# Substitutions in a minibinder against human THEM4

Target, acyl-coenzyme A thioesterase THEM4: SSEEVILKDCSVPNPSWNKDLRLLFDQFMKKCEDGSWKRLPSYKRTPTEWIQDFKTHFLDPKLMKEEQMSQAQLFTRSFDDGLGFEYVMFYNDIEKRMVCLFQGGPYLEGPPGFIHGGAIATMIDATVGMCAMMAGGIVMTANLNINYKRPIPLCSVVMINSQLDKVEGRKFFVSCNVQSVDEKTLYSEATSLFIKLNPAKSLT

Starting binder, 67 residues: MSLMERIVRFLRRLARKLRERGKDVEINMYVLPLDDGDRVRVLIQVRVDGEINFLSFIVSRERLERR

Co-folded model of the target and the binder:
Amino acid sequence: SSEEVILKDCSVPNPSWNKDLRLLFDQFMKKCEDGSWKRLPSYKRTPTEWIQDFKTHFLDPKLMKEEQMSQAQLFTRSFDDGLGFEYVMFYNDIEKRMVCLFQGGPYLEGPPGFIHGGAIATMIDATVGMCAMMAGGIVMTANLNINYKRPIPLCSVVMINSQLDKVEGRKFFVSCNVQSVDEKTLYSEATSLFIKLNPAKSLT
Amino acid sequence: MSLMERIVRFLRRLARKLRERGKDVEINMYVLPLDDGDRVRVLIQVRVDGEINFLSFIVSRERLERR
């Protein structure tokens, strides 16, 4: 079919997902049935036909050199399955909430047996940033303040629950917590500020 | 037609085709000056339902806007 994708959606179950992640995924997929929540697909590279069509229509050796035209690659999807970041995000547009289910693999080790604080910050920023982006389009992180309360064991599953708190002009404020699957352990809390980048053209 | 106008026309057609297939589509185009003052980075954000994709390229401001 014309919809055949060379790259697979990384935000669906694979053999590296432990039982907790699979259970939470199934629970959130049930929440998607009434349309209130939706799962965000995610790819290592942008796998769209419109990018190829764009290149075909606008290919000019002086203007559109391959080195000057790029597709972003998502570094959190650049590890082999199970070794780095395994995650899926679900969004509720009514509540302005973004929930990321995250399993951190062995390549994310910081202190022995635990996930590196920078990897935790990466997933917090990705989650709160996507929450802001769904509301405001392209945003840039202006501030990320994280209180690390307890270390997260490697290969455990956490839920990063974020909420758009307020919007003041170009400023988007998003907070989150990072909890165990049973919500009895609070691993981290964060606040964040994102600044909207105003487009030259909006083509909606 | 300038290069900018041709790109906008292409993106409008893309949005229309996707909406005819029932997709929720948002497209934004950004023009970001580079430090040399002559060139810009054009950044195109395309969101289809929950999936956000980006494409960028560098071009002189003159070539982007020249008719």
């Amino acid at each position: 079919s014309s919809e055949e994708v060379i790259l697979k959606d990384c935000s669906v179950p694979n053999p590296s997902w432990n039982k907790d992640l699979r259970l939470l995924f199934d629970q959130f997929m049930k929440k998607c049935e009434d349309g209130s929540w939706k799962r965000l697909p995610s790819y290592k590279r942008t796998p769209t036909e419109w990018i190829q069509d764009f290149k075909t229509h606008f290919l000019d050796p002086k203007l559109m050199k391959e080195e000057q035209m790029s597709q972003a690659q998502l570094f959190t999807r650049s590890f082999d399955d199970g070794l780095g970041f395994e995650y899926v995000m679900f969004y509720n547009d009514i509540e302005k909430r973004m929930v990321c289910l995250f399993q951190g693999g062995p390549y994310l080790e910081g202190p022995p047996g635990f996930i590196h604080g920078g990897a935790i910050a990466t997933m917090i920023d990705a989650t709160v940033g996507m929450c802001a982006m769904m509301a405001g389009g392209i945003v840039m992180t202006a501030n990320l303040n994280i209180n690390y309360k307890r270390p997260i064991p490697l290969c455990s599953v956490v839920m990063i629950n974020s909420q758009l708190d307020k919007v003041e002009g170009r400023k988007f404020f998003v907070s989150c917590n990072v909890q165990s699957v049973d919500e009895k352990t609070l691993y981290s809390e964060a606040t964040s500020l994102f600044i909207k980048l105003n487009p030259a053209k909006s083509l909606t | 037609m300038s290069l900018m106008e041709r790109i906008v026309r292409f993106l409008r057609r893309l949005a229309r085709k996707l909406r005819e297939r029932g997709k929720d589509v948002e497209i934004n185009m950004y023009v970001l000056p580079l430090d040399d003052g002559d060139r810009v980075r054009v950044l195109i954000q395309v969101r289809v339902d929950g999936e956000i994709n980006f494409l960028s390229f560098i071009v002189s401001r003159e070539r982007l806007e020249r008719r």

The site includes an aromatic helical face (target Trp50, Phe54 and Phe58), a stretch around target Met69, a patch at target Ile138, and the target's C-terminal tail. Every structure and outcome here is a computed estimate, and none has been measured. Each round modifies the reference, the best design so far.

## Round 1: p.Arg6Val/p.Arg19Ser

In the binder's first helix, Arg6 rests on target Phe58 and Arg19 on target Thr204. Is this pair of substitutions predicted to be affinity-enhancing, affinity-reducing or affinity-neutral?

Affinity-reducing, so the starting design stays. The variant cannot be placed reliably on the target. The shorter side chains may give up useful packing, but neither is tested alone.

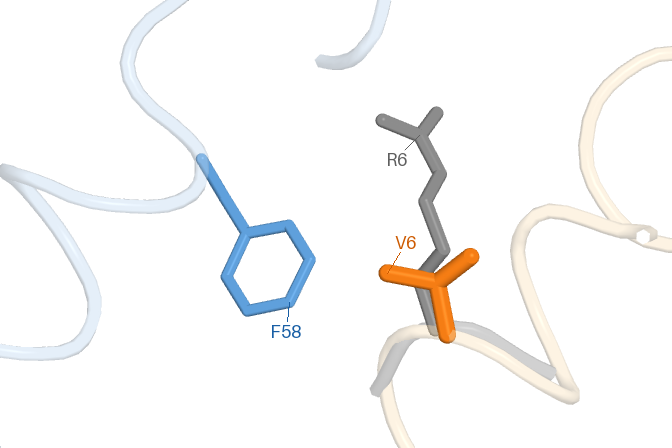
Binder p.Arg6Val beside target Phe58, with the old side chain gray, the new one orange and the target blue. Dashes in these pictures mark polar contacts in a single prediction; the description keeps to bonds found in a majority of the models.

## Round 2: p.Phe10Trp

Binder Phe10, in the same helix, lies against target Asp53, Phe54, His57 and Phe58. Does tryptophan enhance predicted binding?

No, it is essentially unaltered, and the reference stays. The larger ring keeps those neighbours and reaches target Trp50, which binder Leu55 stops touching. Either aromatic ring seems adequate for this face.

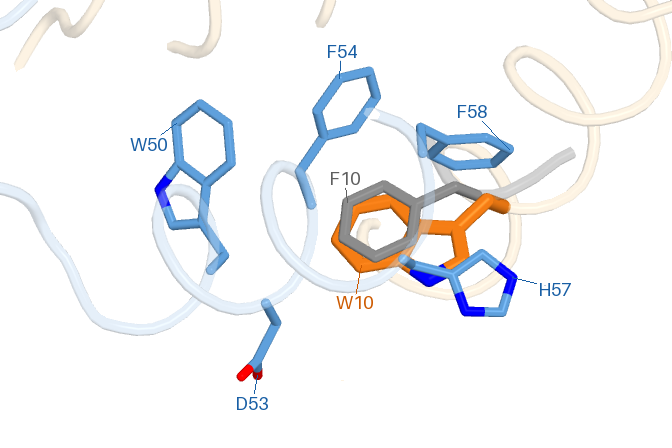
Binder p.Phe10Trp among target Trp50, Asp53, Phe54, His57 and Phe58.

## Round 3: p.Arg21Asn/p.Ile27Tyr/p.Asn28Phe/p.Asp49Tyr

In the binder's first strand, Ile27 packs and pairs backbones with target Leu203, while Asn28 touches target Pro199 and hydrogen-bonds to target Ser202. The binder's helical Arg21 has no steady partner, and its loop residue Asp49 grazes target Lys38. Which is expected to bind more strongly, variant or reference?

The reference, which is kept. The variant has no dependable pose. Bulky rings may disturb pairing with the target's tail, though the four effects cannot be separated.

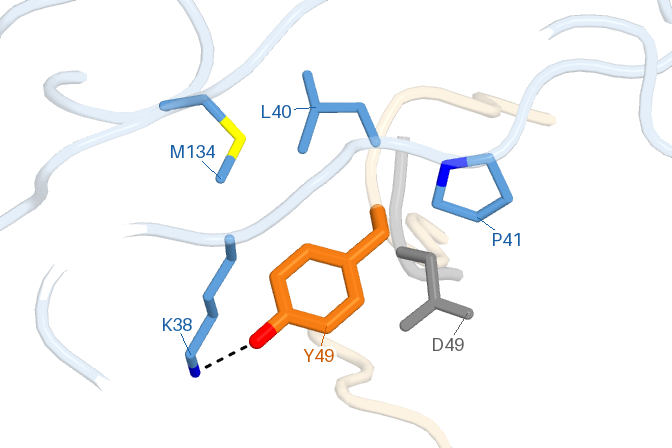
Binder p.Asp49Tyr near target Lys38, Leu40, Pro41 and Met134, with the old binder overlaid on the new pose.

## Round 4: p.Arg19Ala/p.Val46Tyr

Binder Arg19 meets target Thr204, and Val46, in the binder's second strand, meets target Trp50. Would you regret ordering this variant, binding-wise?

Not really; predicted binding is unchanged, and the reference stands. Binder Ala19 lets go of the tail, while Tyr46 touches target Thr46 as well as Trp50. The effects may be small or may cancel.

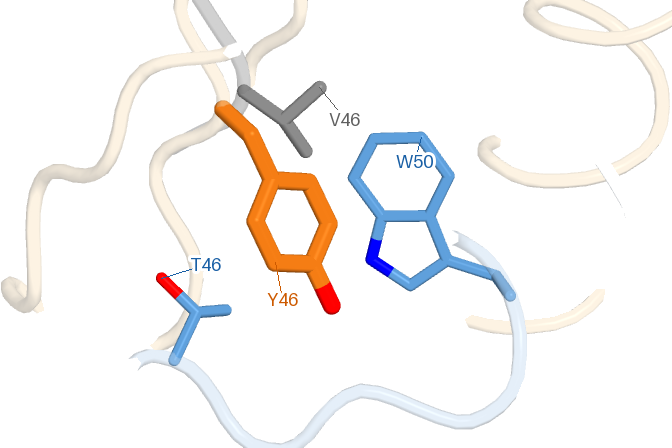
Binder p.Val46Tyr beside target Thr46 and Trp50.

## Round 5: p.Phe10Trp/p.Lys17Arg/p.Met29Leu/p.Asn53Ser

Binder Phe10 covers the aromatic face, helical Lys17 lacks a steady contact, and Met29 pairs backbones with target Ala200 and Lys201. In the binder's third strand, Asn53 hydrogen-bonds to target Thr46. What consequence do these substitutions have for binding?

It is predicted to strengthen, and all four carry forward. Binder positions 10, 17 and 29 behave as before. Binder Ser53 still touches target Thr46 but hydrogen-bonds to target Trp50, which binder Ile44 now also reaches. The smaller serine may let the sheet settle closer, but its contribution is not isolated.

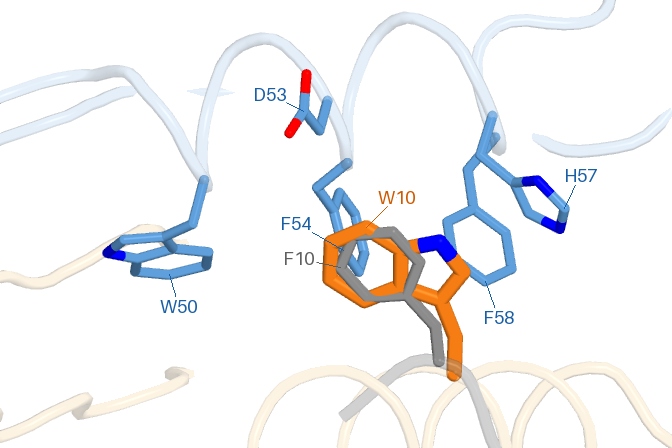
Binder p.Phe10Trp with target Trp50, Asp53, Phe54, His57 and Phe58.

## Round 6: p.Trp10Phe

Binder Trp10 contacts target Asp53, Phe54, His57 and Phe58. Would you class restoring phenylalanine as affinity-enhancing, affinity-reducing or affinity-neutral?

Affinity-neutral in the prediction, so the reference keeps Trp10. Phenylalanine touches the same residues, and binder Arg17 gains a salt bridge to target Asp53. The previous gain therefore probably comes from among the other three substitutions.

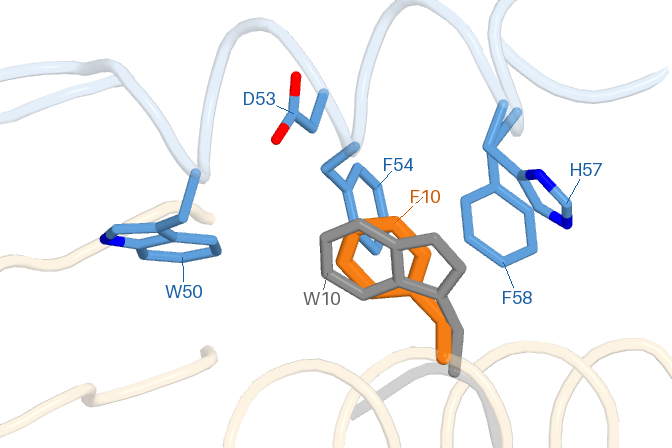
Binder p.Trp10Phe among target Trp50, Asp53, Phe54, His57 and Phe58.

## Round 7: p.Phe54Ile/p.Ser56Ala

On the binder's third strand, Phe54 touches target Met133 and Ile138, and Ser56 pairs backbones with target Ser70. Is binding enhanced in this variant?

No, modelled binding is about the same, and neither substitution is kept. Binder Ile54 only brushes target Trp50 and Ile51. Binder Ala56 pairs with target Glu67, touches target Met69 and retains a hydrogen bond to target Ser70, perhaps offsetting the lost packing.

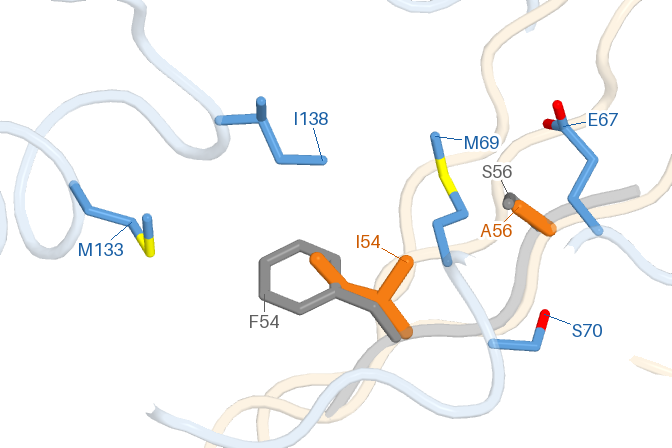
Binder p.Phe54Ile/p.Ser56Ala with target Glu67, Met69, Ser70, Met133 and Ile138.

## Round 8: p.Arg19Glu/p.Ile52Leu

Binder Arg19 now hydrogen-bonds to the backbone of target Thr204, and third-strand Ile52 leans on target Met133. Which ranks higher in predicted binding, variant or reference?

Neither; they look equivalent, so the reference remains. Binder Leu52, similarly hydrophobic, preserves the methionine contact. Binder Glu19 loses target Thr204, but binder Ile27 picks it up, which may compensate.

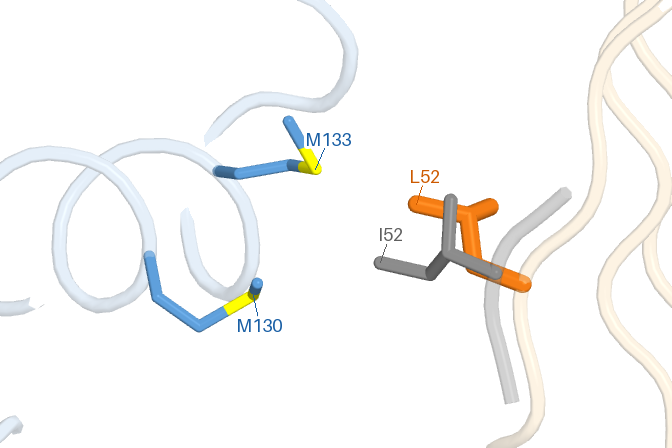
Binder p.Ile52Leu beside target Met130 and Met133.

## Round 9: p.Arg19Asn/p.Ile44Glu

Binder Arg19 holds target Thr204, while second-strand Ile44 sits against target Trp50 and Phe54. Is this an order you would regret?

Not really; computed binding holds level, and the reference stays. Binder Asn19 scarcely reaches target Thr204, and Glu44 keeps both aromatic contacts, possibly through its methylene groups. Repeated tolerance at binder position 19 points to p.Arg6Val as the likelier problem in round 1.

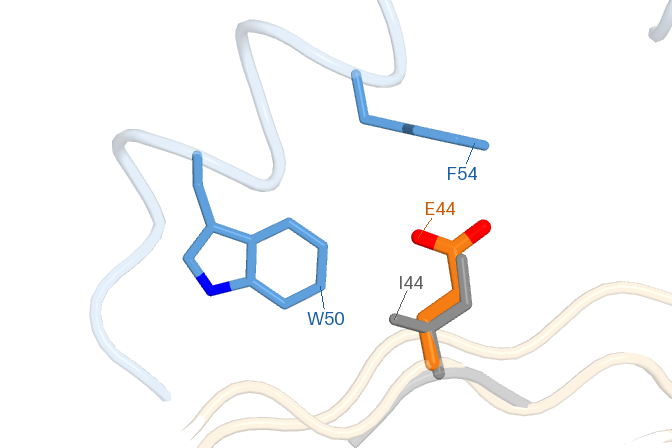
Binder p.Ile44Glu against target Trp50 and Phe54.

## Round 10: p.Glu51Asp/p.Ser56Ala

In the third strand, binder Glu51 contacts target Pro41 and Tyr43, and binder Ser56 pairs with target Ser70. What does shortening both side chains do to binding?

Predicted binding becomes stronger, making this the reference. Binder Asp51 only skims target Tyr43 and Thr46. Binder Ala56 pairs backbones with target Glu67, against which binder Arg41 now packs. Shifted strand pairing may help, but a similar shift brings no gain in round 7, so alanine cannot take sole credit.

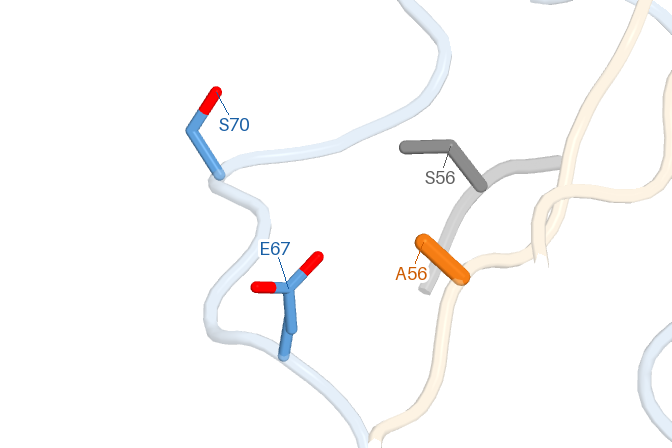
Binder p.Ser56Ala beside target Glu67 and Ser70.

## Round 11: p.Val25Gln/p.Arg41His/p.Ser53Trp/p.Phe57Met

Across the binder's sheet, Val25 grazes target Thr204, Arg41 forms a salt bridge with target Glu67, and Ser53 hydrogen-bonds to target Trp50. Binder Phe57 nestles against target Phe54, Leu59 and Met64. Is this set affinity-enhancing, affinity-reducing or affinity-neutral?

Strongly affinity-reducing, by prediction, and it is discarded. No trustworthy pose emerges. Crowding from the tryptophan, loss of the salt bridge and loss of aromatic packing are all plausible causes.

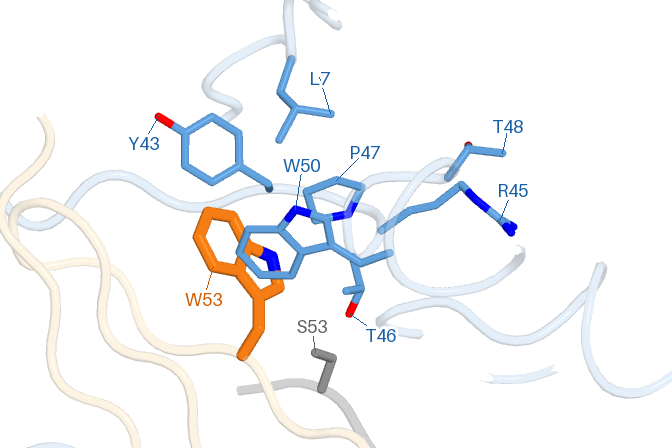
Binder p.Ser53Trp near target Tyr43, Arg45, Thr46, Pro47 and Trp50.

## Round 12: p.Phe54Ile/p.Arg63Leu

Binder Phe54 now lightly touches target Trp50, Ile51 and Met69, and Arg63, in the binder's second helix, meets target Leu63. Does this pair enhance binding?

No, predicted binding is probably diminished, and the reference stays. Binder Ile54 reaches target Ile138, and the new leucine keeps the arginine's partner. Binder Arg41 loses its salt bridge to target Glu67, a possible indirect cost.

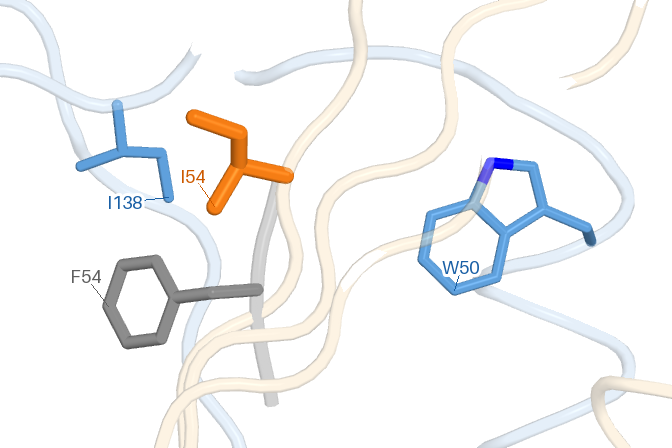
Binder p.Phe54Ile with target Trp50 and Ile138.

## Round 13: p.Leu55Tyr

Binder Leu55, in the third strand, touches target Trp50, Ile51, Phe54 and Glu66. Which is expected to bind more strongly, variant or reference?

The variant appears stronger and becomes the reference. Tyrosine keeps those contacts, adds target Lys55 and Met69, and hydrogen-bonds to target Glu66. Next door, binder Phe54 gains backbone pairing with target Ser70. A ring tipped with a hydroxyl seems to suit this hydrophobic patch and its polar rim.

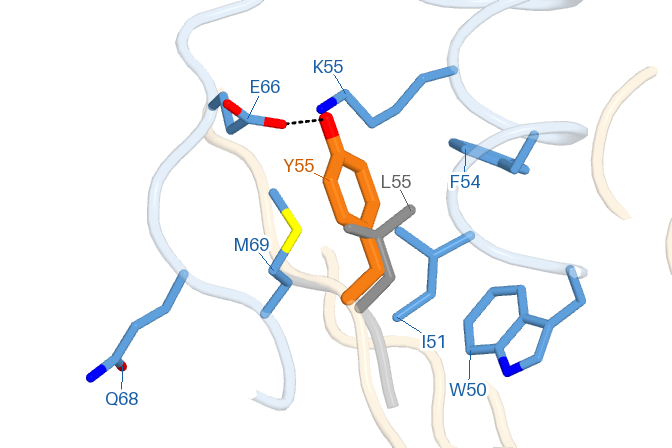
Binder p.Leu55Tyr among target Trp50, Ile51, Phe54, Lys55, Glu66, Gln68 and Met69.

## Round 14: p.Trp10Phe/p.Asn28Gln/p.Leu29Met/p.Gln45Met

Binder Trp10 covers the aromatic face, Asn28 hydrogen-bonds to target Ser202, Leu29 pairs with the target's tail, and second-strand Gln45 touches target Ile138. How do these substitutions affect binding?

Predicted binding is unchanged, so none is kept. Binder Phe10 preserves the tryptophan's contacts, and Gln28 loses the hydrogen bond. Binder Met29 adds packing against target Lys201, and binder Met45 adds target Met140. Binder Phe54 loses its pairing with target Ser70, so gains and losses may balance.

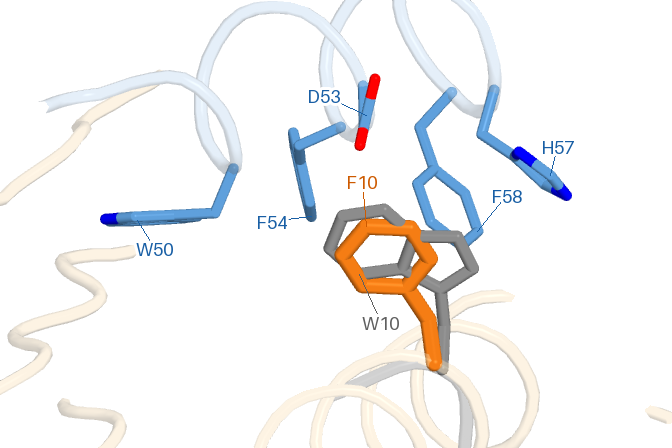
Binder p.Trp10Phe with target Trp50, Asp53, Phe54, His57 and Phe58.

## The accumulated substitutions

The best design overall comes from round 13: MSLMERIVRWLRRLARRLRERGKDVEINLYVLPLDDGDRVRVLIQVRVDGDISFYAFIVSRERLERR

It carries p.Phe10Trp/p.Lys17Arg/p.Met29Leu/p.Glu51Asp/p.Asn53Ser/p.Leu55Tyr/p.Ser56Ala. Its predicted binding is far better than the starting design's, with moderate confidence in the modelled interface.

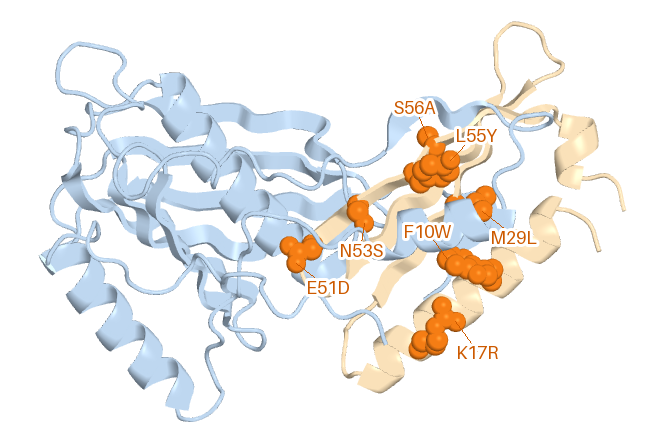
The whole final complex, with the target pale blue, the binder pale orange and side chains that differ from the start as orange spheres.

## What THEM4 wants from a binder

The predictions favor a sheet that pairs backbones on both edges: binder positions 27 and 29 with the target's tail, and 54, 56 and 58 with the stretch from target Lys65 to Ser70. The target's aromatic face accepts phenylalanine or tryptophan at binder position 10. Tyrosine at binder position 55, combining packing with a hydrogen bond, is the only gain traced to a single substitution.

Small residues at binder positions 53 and 56, and aspartate at 51, are favored only as parts of combinations, while position 19 tolerates varied chemistry.

The warnings also come from combined substitutions and are tentative. On the binder, the predictions favor keeping Arg6 and Phe57 against the aromatic face and Arg41 beside target Glu67, and avoiding bulky rings at positions 27, 28 and 53 and probably the pair p.Phe54Ile/p.Arg63Leu.